A tryptophan lies among the loops of one surface of SpvD, a virulence protein from Salmonella dublin. With nearby tyrosines, isoleucines, prolines and polar residues, it formed the site examined here with a 75-residue minibinder.

Target sequence: MRVSGSASSQDIISRINSKNINNNDSNEVKRIKDALCIESKERILYPQNLSRDNLKQMARYVNNTYVHYSGNCVLLSACLHYNIHHRQDILSSKNTASPTVGLDSAIVDKIIFGHELNQSYCLNSIDEVEKEILNRYDIKRESSFIISAENYIAPIIGECRHDFNAVVICEYDKKPYVQFIDSWKTSNILPSLQEIKKHFSSSGEFYVRAYDEKHD

Starting binder sequence: QYSPDFDEGDEEFQFIVADTLQELLFALGIAAEKGDVEKFDELLQIIEEIMAKYAHPELTAQVRQIVEDIRAILQ

Modelled complex:
Amino acid sequence: MRVSGSASSQDIISRINSKNINNNDSNEVKRIKDALCIESKERILYPQNLSRDNLKQMARYVNNTYVHYSGNCVLLSACLHYNIHHRQDILSSKNTASPTVGLDSAIVDKIIFGHELNQSYCLNSIDEVEKEILNRYDIKRESSFIISAENYIAPIIGECRHDFNAVVICEYDKKPYVQFIDSWKTSNILPSLQEIKKHFSSSGEFYVRAYDEKHD
Amino acid sequence: QYSPDFDEGDEEFQFIVADTLQELLFALGIAAEKGDVEKFDELLQIIEEIMAKYAHPELTAQVRQIVEDIRAILQ
């Protein structure tokens, strides 16, 4: 199902062009402006209860290149979190100009969400991340998250900071489970817990971040 | 550009090839930013070899554009 593009993203356009953000962080804002794409024509709509197939489609949409060259995982993960919140394919990201200089998550948060997202205390393993996510789902029914990992080990590249996503899937008559999503990859976008663990040493450093409707 | 004439297995393989090239392109960019010409040439040779063996023309074209962008950093 598709609908015409709408003014729902006008706040993002206003924020990215605002005098305050451009005066303080003009180079970073330009990097984000050059990479961020906002769907203005017809948007794909998704059901409230997202399936694994829905998430795969949304994750592929967010990555607006066939091959990724840059450290844009911060923008990709924010775009996906935003699109999941709206149940629409709205935001996507191109490659940024530099592979070694990632994007500032505080500035991306302010542009996309209007404020810095709250983040958890430091978590030390992906298992702890999974537990924290399920706890937040159980307590607050939060179901979509950005995961910031400080010790991600990419083949060839080595250790780097990496942002990716997690969504709680709750199928009828089944226990909820966490699906990790990495839009930065072109294959294995929906890694299993065991697959994502391969990217971390035993002493990881993780933060769980999410849009908090009450913060508004 | 995803034609319905392609086998789904063939297209899935192209995503795997793209994923491999992505990691090499990222490493190529790091070498360029450091001015490490020897590493740059080594990585580019590997990228070209993989493309020649496995990449469909559309993927090849995208990778070559990225390589040209990265080469500009080196200069």
């Amino acid at each position: 199902m598709r609908v015409s593009g709408s003014a729902s993203s006008q706040d993002i356009i206003s924020r990215i062009n605002s005098k305050n953000i451009n005066n303080n962080d003009s180079n970073e804002v330009k990097r984000i402006k050059d990479a961020l794409c906002i769907e203005s024509k017809e948007r794909i709509l998704y059901p409230q209860n997202l399936s694994r197939d829905n998430l795969k489609q949304m994750a592929r949409y967010v990555n607006n290149t066939y091959v990724h060259y840059s450290g844009n995982c911060v923008l990709l993960s924010a775009c996906l979190h935003y699109n999941i919140h709206h149940r629409q394919d709205i935001l996507s990201s191109k490659n940024t100009a530099s592979p070694t200089v990632g994007l500032d998550s505080a500035i991306v948060d302010k542009i996309i969400f209007g404020h810095e997202l709250n983040q958890s205390y430091c978590l030390n393993s992906i298992d702890e991340v999974e537990k924290e996510i399920l706890n937040r789902y159980d307590i607050k029914r939060e179901s979509s998250f950005i995961i910031s990992a400080e010790n991600y080990i990419a083949p060839i590249i080595g250790e780097c900071r990496h942002d990716f996503n997690a969504v709680v899937i709750c199928e009828y008559d089944k226990k909820p489970y966490v699906q990790f999503i990495d839009s930065w990859k072109t294959s294995n976008i929906l890694p299993s817990l065991q697959e994502i663990k391969k990217h971390f040493s035993s002493s990881g450093e993780f933060y769980v971040r999410a849009y908090d409707e009450k913060h508004d | 550009q995803y034609s319905p004439d392609f086998d789904e297995g063939d297209e899935e393989f192209q995503f795997i090839v793209a994923d491999t090239l992505q990691e090499l392109l990222f490493a190529l960019g790091i070498a360029a930013e450091k001015g490490d010409v020897e590493k740059f040439d080594e990585l580019l040779q590997i990228i070209e070899e993989i493309m020649a063996k496995y990449a469909h023309p559309e993927l090849t074209a995208q990778v070559r554009q990225i390589v040209e962008d990265i080469r500009a950093i080196l200069q």

All structures and binding effects described here were predicted by a model, and experiments might show something different.

## Variant 1: I66M

I66, in binder helix 3, became methionine. The starting design had no reliable placement on SpvD, so the isoleucine had no assignable contacts. The substitution was predicted to improve binding, and the variant became the working design. M66 lay against target V67, Y69 and N95. In this sequence, a flexible, unbranched side chain may have helped the helix settle.

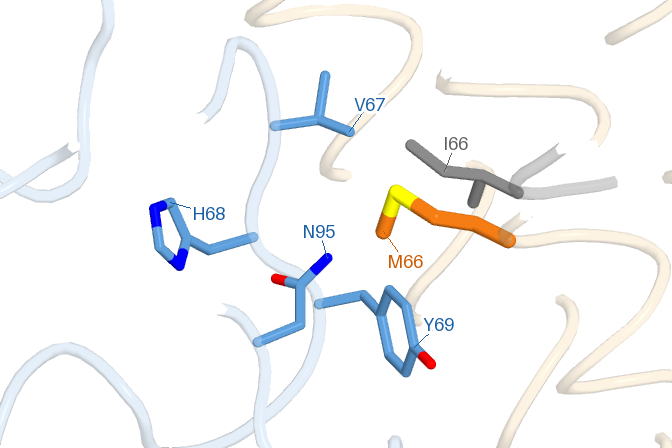
I66M beside target V67, H68, Y69 and N95, with the old side chain in gray, the new one in orange and target residues in blue. Each close-up shows one of several predicted models, with close polar atoms joined by dashes; the discussion ignores those that don't recur across predictions.

## Variant 2: Y2D

Binder Y2, in the N-terminal loop, had no lasting contact with SpvD and was changed to aspartate. The variant scored about level with the working design and was set aside. D2 also found no partner. Elsewhere, binder F26 reached target T100 while binder D19 lost its salt bridge to target K185, with no evident net effect.

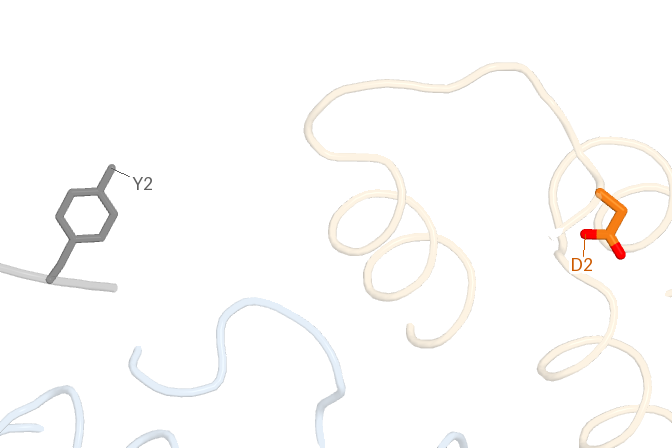
Y2D, with the old binder overlaid on the new pose and no target residue near enough to draw.

## Variant 3: F26A/Q62E

Alanine replaced F26 in binder helix 1, and glutamate replaced Q62 in helix 3. F26 had rested on target I157, and Q62 had hydrogen-bonded to the backbone of target Y66 and V67. Predicted binding was essentially unchanged, and neither substitution was kept. A26 touched target Y69 and I157, while E62 retained the backbone bonds. Both may have been adequate replacements, or their effects may have cancelled.

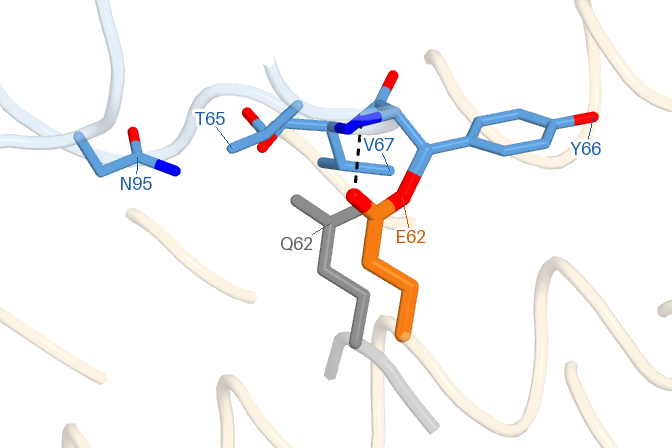
Q62E with target T65, Y66, V67 and N95.

## Variant 4: F15Q/E23L

In binder helix 1, F15 became glutamine and E23 became leucine. F15 had contacted target R60, Y66, T186 and S187. E23 had lain against target A154, I156, I157 and W184, hydrogen-bonding to the backbone of both isoleucines. The pair was inferior by the score and was dropped. The binder could no longer be placed reliably. Loss of the aromatic ring, loss of the backbone bonds, or both could have been responsible.

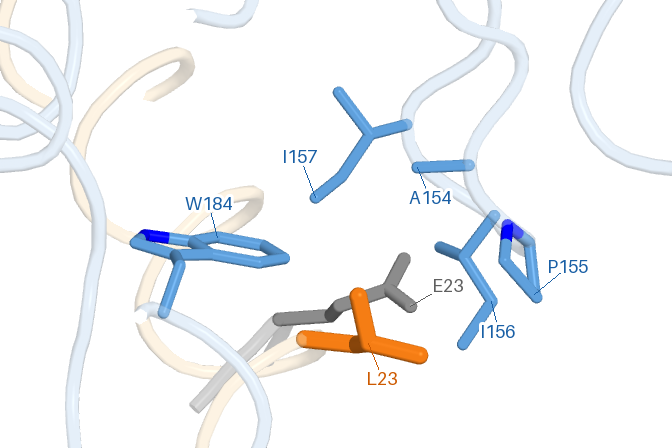
E23L with target A154, P155, I156, I157 and W184.

## Variant 5: D19L

Leucine replaced D19 in binder helix 1, which had formed a salt bridge with target K185 and hydrogen bonds with the side chains and backbone of target T186 and S187. This was predicted to destabilize the complex greatly, so D19 stayed. No dependable bound arrangement emerged. Leucine branches like aspartate but has no charge or hydrogen-bond acceptors in its side chain, and probably left this polar loop without partners.

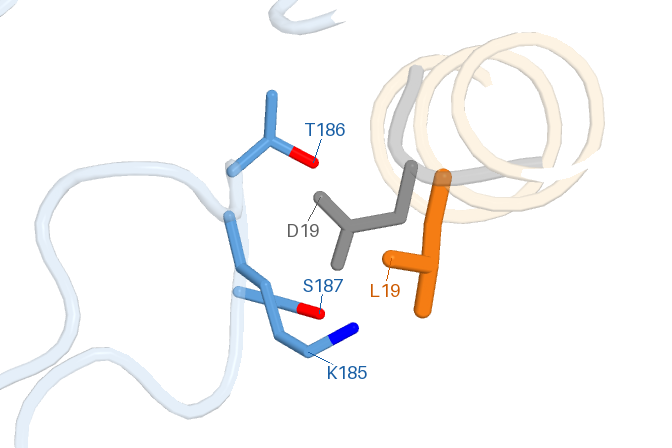
D19L with target K185, T186 and S187.

## Variant 6: S3D

S3, another binder loop residue without a persistent target contact, became aspartate. The score hardly moved, and serine was retained. D3 likewise engaged nothing, which probably explains the indifference. Farther along, binder E23 gained a salt bridge to target K185 and lost its contacts with target I156.

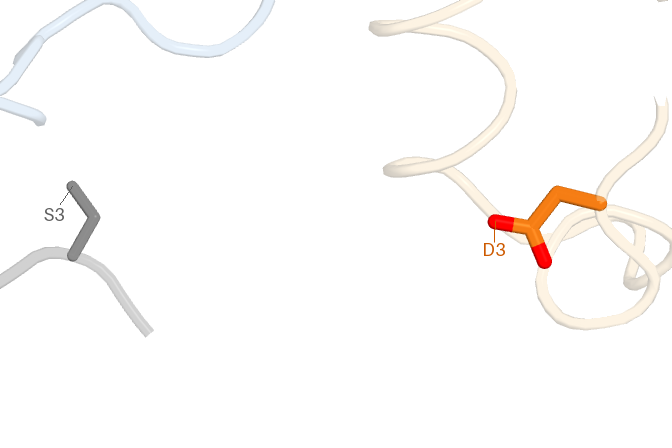
S3D, with the old binder superimposed on the new pose and no target residue within drawing range.

## Variant 7: E58L

E58 in binder helix 3, which had leaned on target Y66, was changed to leucine. The variant scored slightly below the working design and was not kept. L58 made no consistent target contact, and binder Q62 lost its hydrogen bond to the backbone of target Y66. These small losses may have outweighed new contacts from binder Y2 to target R60, N64 and T65.

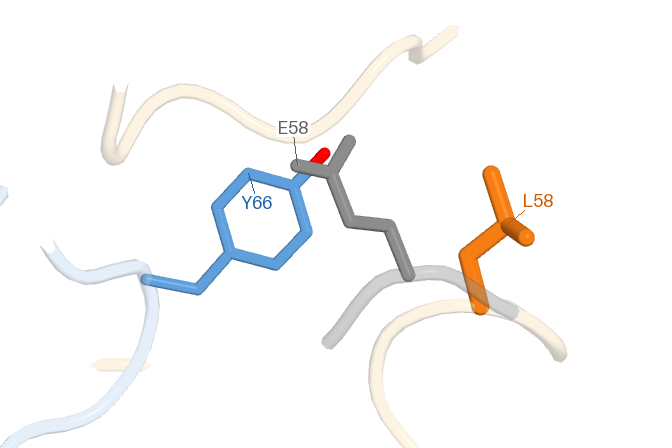
E58L with target Y66.

## Variant 8: Q22Y/I70L

Tyrosine replaced Q22 in binder helix 1, and leucine replaced I70 in helix 3. Q22 had sat against target V67, H68 and W184, hydrogen-bonding to the backbone of the latter two, while I70 had touched target Y69 and P99. The variant was expected to be a weaker binder and was discarded. Its placement was too uncertain to assign contacts. The ring may have been too bulky at position 22, although I70L could also have contributed.

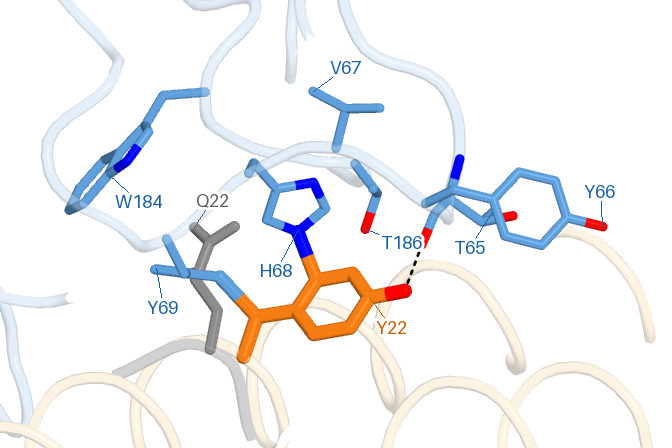
Q22Y with target T65 through Y69, W184 and T186.

## Variant 9: Y2R

Binder Y2, still without a regular partner, was changed to arginine. The two designs were comparable by the score, and tyrosine remained. R2 only grazed target Q57, R60 and Y61, and contacts elsewhere shifted in both directions. Since neither charge mattered here, position 2 probably contributed little.

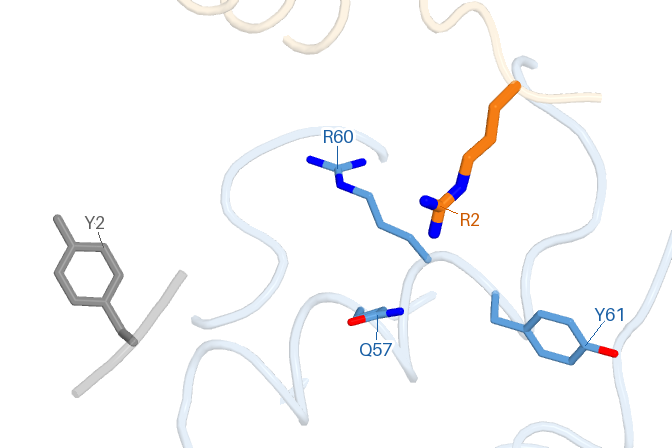
Y2R near target Q57, R60 and Y61, with the old binder overlaid on the new pose.

## Variant 10: F15Y/Q22N

Binder F15, in contact with target R60, Y66, T186 and S187, became tyrosine. Binder Q22, bonded to the backbone of target H68 and W184, was shortened to asparagine. Together they were predicted to stabilize the complex, and both joined M66 in the working design.

Y15 kept most of the phenylalanine's contacts. N22 hydrogen-bonded to the backbone of target Y66 and H68 and to the H68 side chain, while still touching target W184. The shorter amide may have suited this loop, but its effect could not be separated from that of F15Y.

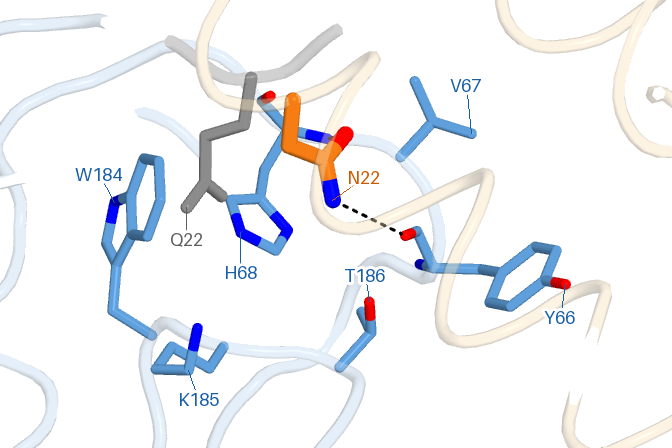
Q22N with target Y66, V67, H68, W184, K185 and T186.

## Variant 11: D19T

Threonine replaced binder D19, which had remained paired with target K185 and hydrogen-bonded to target T186 and S187. The variant scored far below the working design and was rejected. T19 still hydrogen-bonded to T186 and S187, but the salt bridge was gone. Taken with D19L, this suggested that polarity alone was insufficient and that the loop favored a carboxylate's charge and geometry.

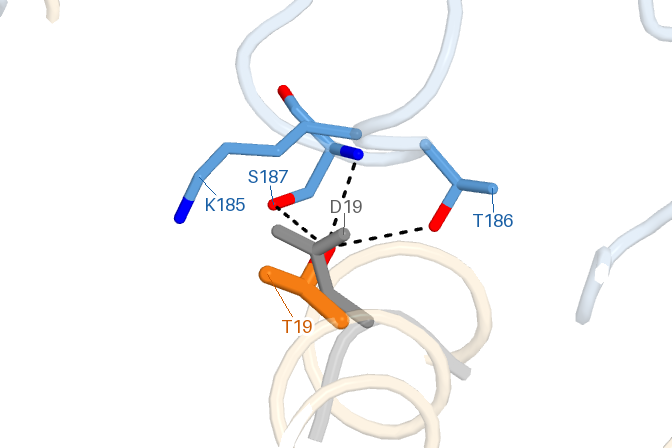
D19T with target K185, T186 and S187.

## Variant 12: E23I

Binder E23, which touched target W184 and bonded to the backbone of target I156 and I157, became isoleucine. No appreciable change in binding was predicted, and the substitution was not carried forward. I23 nestled against target P155, I156 and W184. Nonpolar contact apparently made up for the lost hydrogen bonds.

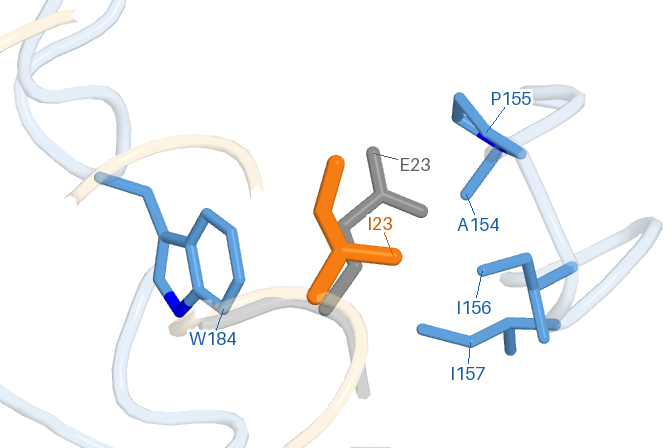
E23I with target A154, P155, I156, I157 and W184.

## Variant 13: Q62E

Binder Q62, by now touching only target V67, was changed to glutamate on its own. The variant scored on a par with the working design, which stayed as it was. E62 hydrogen-bonded to the backbone of target Y66 and V67. That gain may have been offset as binder F26 left target Y69 and P99, and binder I30 left target T100.

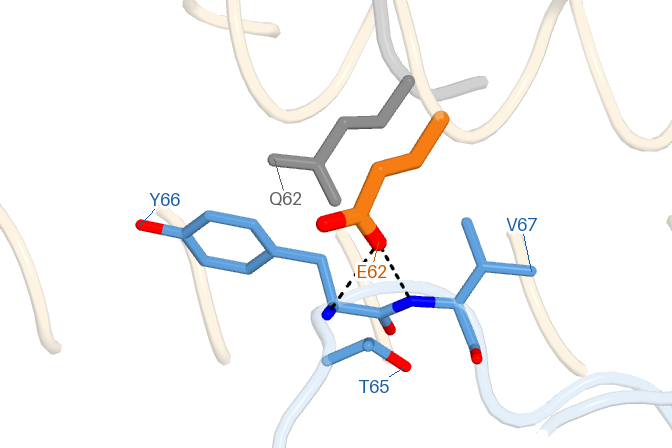
Q62E with target T65, Y66 and V67.

## Variant 14: E33K

Lysine reversed the charge of E33 in binder helix 1, which had lain along target S98, P99 and T100 and hydrogen-bonded to the serine and threonine. The substitution was predicted to impair binding and was dropped. K33 merely brushed target T100 and V101, and binder D19 lost its salt bridge. Lysine's charged amine cannot accept hydrogen bonds as glutamate does, which probably loosened this end of the helix.

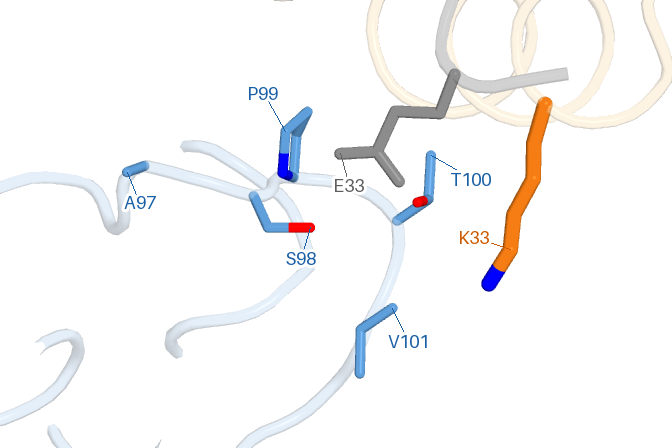
E33K with target A97, S98, P99, T100 and V101.

## Variant 15: N22M/I30N

In binder helix 1, N22 became methionine and I30 became asparagine. N22 had hydrogen-bonded to target Y66 and H68, and I30 had rested on target T100. By the score the variant was far inferior, and neither substitution was kept. M22 touched target V67, H68 and W184 without hydrogen bonds, while N30 scarcely reached T100. Covering backbone groups without pairing them was a plausible cost, though the loss at position 30 may have shared the blame.

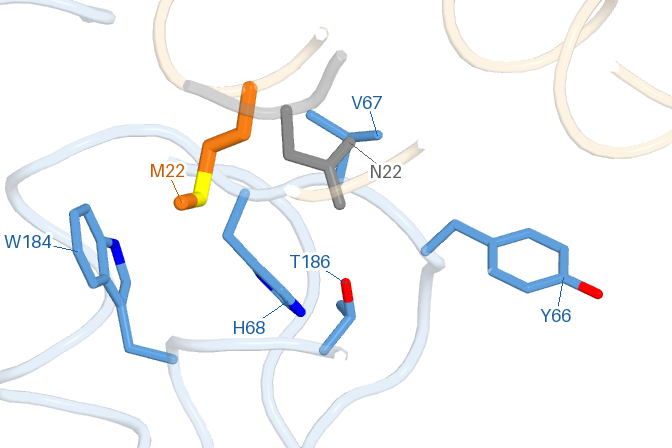
N22M with target Y66, V67, H68, W184 and T186.

## Variant 16: E23Y

Tyrosine replaced binder E23, the neighbor of target I156, I157 and W184. The variant was expected to be a stronger binder and became the working design. Y23 spread over target A154, P155, I156 and W184 and hydrogen-bonded to target K185. Isoleucine had only matched glutamate here, so the advantage probably came from a broad ring that covered the nonpolar patch while also offering a hydroxyl.

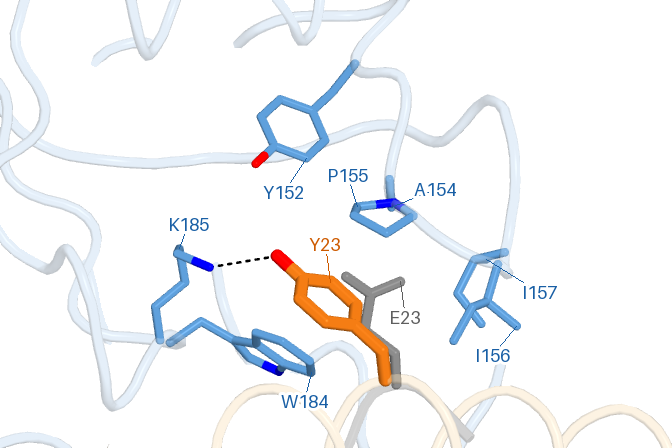
E23Y with target Y152, A154 through I157, W184 and K185.

## Variant 17: M66I

Binder M66, lying against target V67 and Y69, was returned to the original isoleucine. Predicted binding stayed about the same, and methionine was retained. I66 touched only target Y69. Methionine's early advantage thus seemed to depend on context, perhaps fading once the revised helix 1 could hold the binder in place.

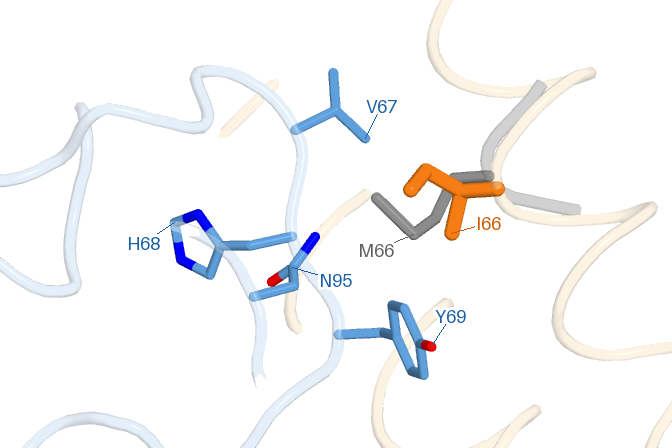
M66I with target V67, H68, Y69 and N95.

## Variant 18: Q62E

Glutamate again replaced binder Q62, which now touched target Y66 and V67 without hydrogen bonds. The variant scored slightly above the working design and took its place. E62 bonded to the backbone of both residues and reached target T65, while binder A18 met target T186 and binder L25 met target V67. The carboxylate probably accepted bonds from backbone NH groups, but given its earlier neutral showings, the benefit appeared small and dependent on the surrounding sequence.

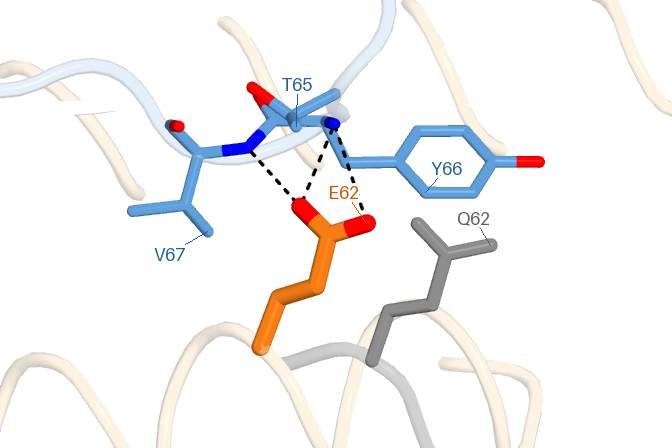
Q62E beside target T65, Y66 and V67.

## The resulting design

The best design overall was variant 18, carrying F15Y/Q22N/E23Y/Q62E/I66M.

Final binder sequence: QYSPDFDEGDEEFQYIVADTLNYLLFALGIAAEKGDVEKFDELLQIIEEIMAKYAHPELTAEVRQMVEDIRAILQ

It scored far above the starting design, although its interface was predicted with only moderate confidence. Binder helix 1 supplied most of the contacts, and helix 3 lay along target T65 to Y69 and reached target P99.

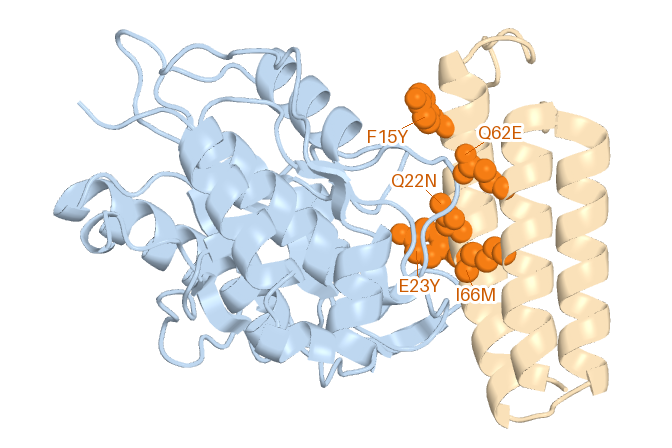
The whole final complex, with the target in pale blue, the binder in pale orange and side chains that differ from the start as orange spheres.

## What SpvD wants from a binder

The predictions most clearly favored aspartate at binder position 19, facing target K185, T186 and S187. They also favored tyrosine at 23, over the patch around target P155 and W184, and glutamate at 33, hydrogen-bonding near target T100. Tyrosine at 15, against target R60 and Y66, and asparagine at 22, bonded to the backbone of target Y66 and H68, were supported only as a pair. In binder helix 3, glutamate at 62 and methionine at 66 helped in some backgrounds and made no difference in others. Adding charge at binder positions 2 and 3 gained nothing.

The predictions argued against leucine or threonine at binder position 19, lysine at 33 and, mildly, leucine at 58. Large side chains lacking an amide at 22 and removal of the ring at 15 also looked unfavorable, though each was seen only alongside another substitution. Overall, they favored a binder that met SpvD's polar loops with carboxylates and a short amide, and laid aromatic rings on the neighboring surfaces.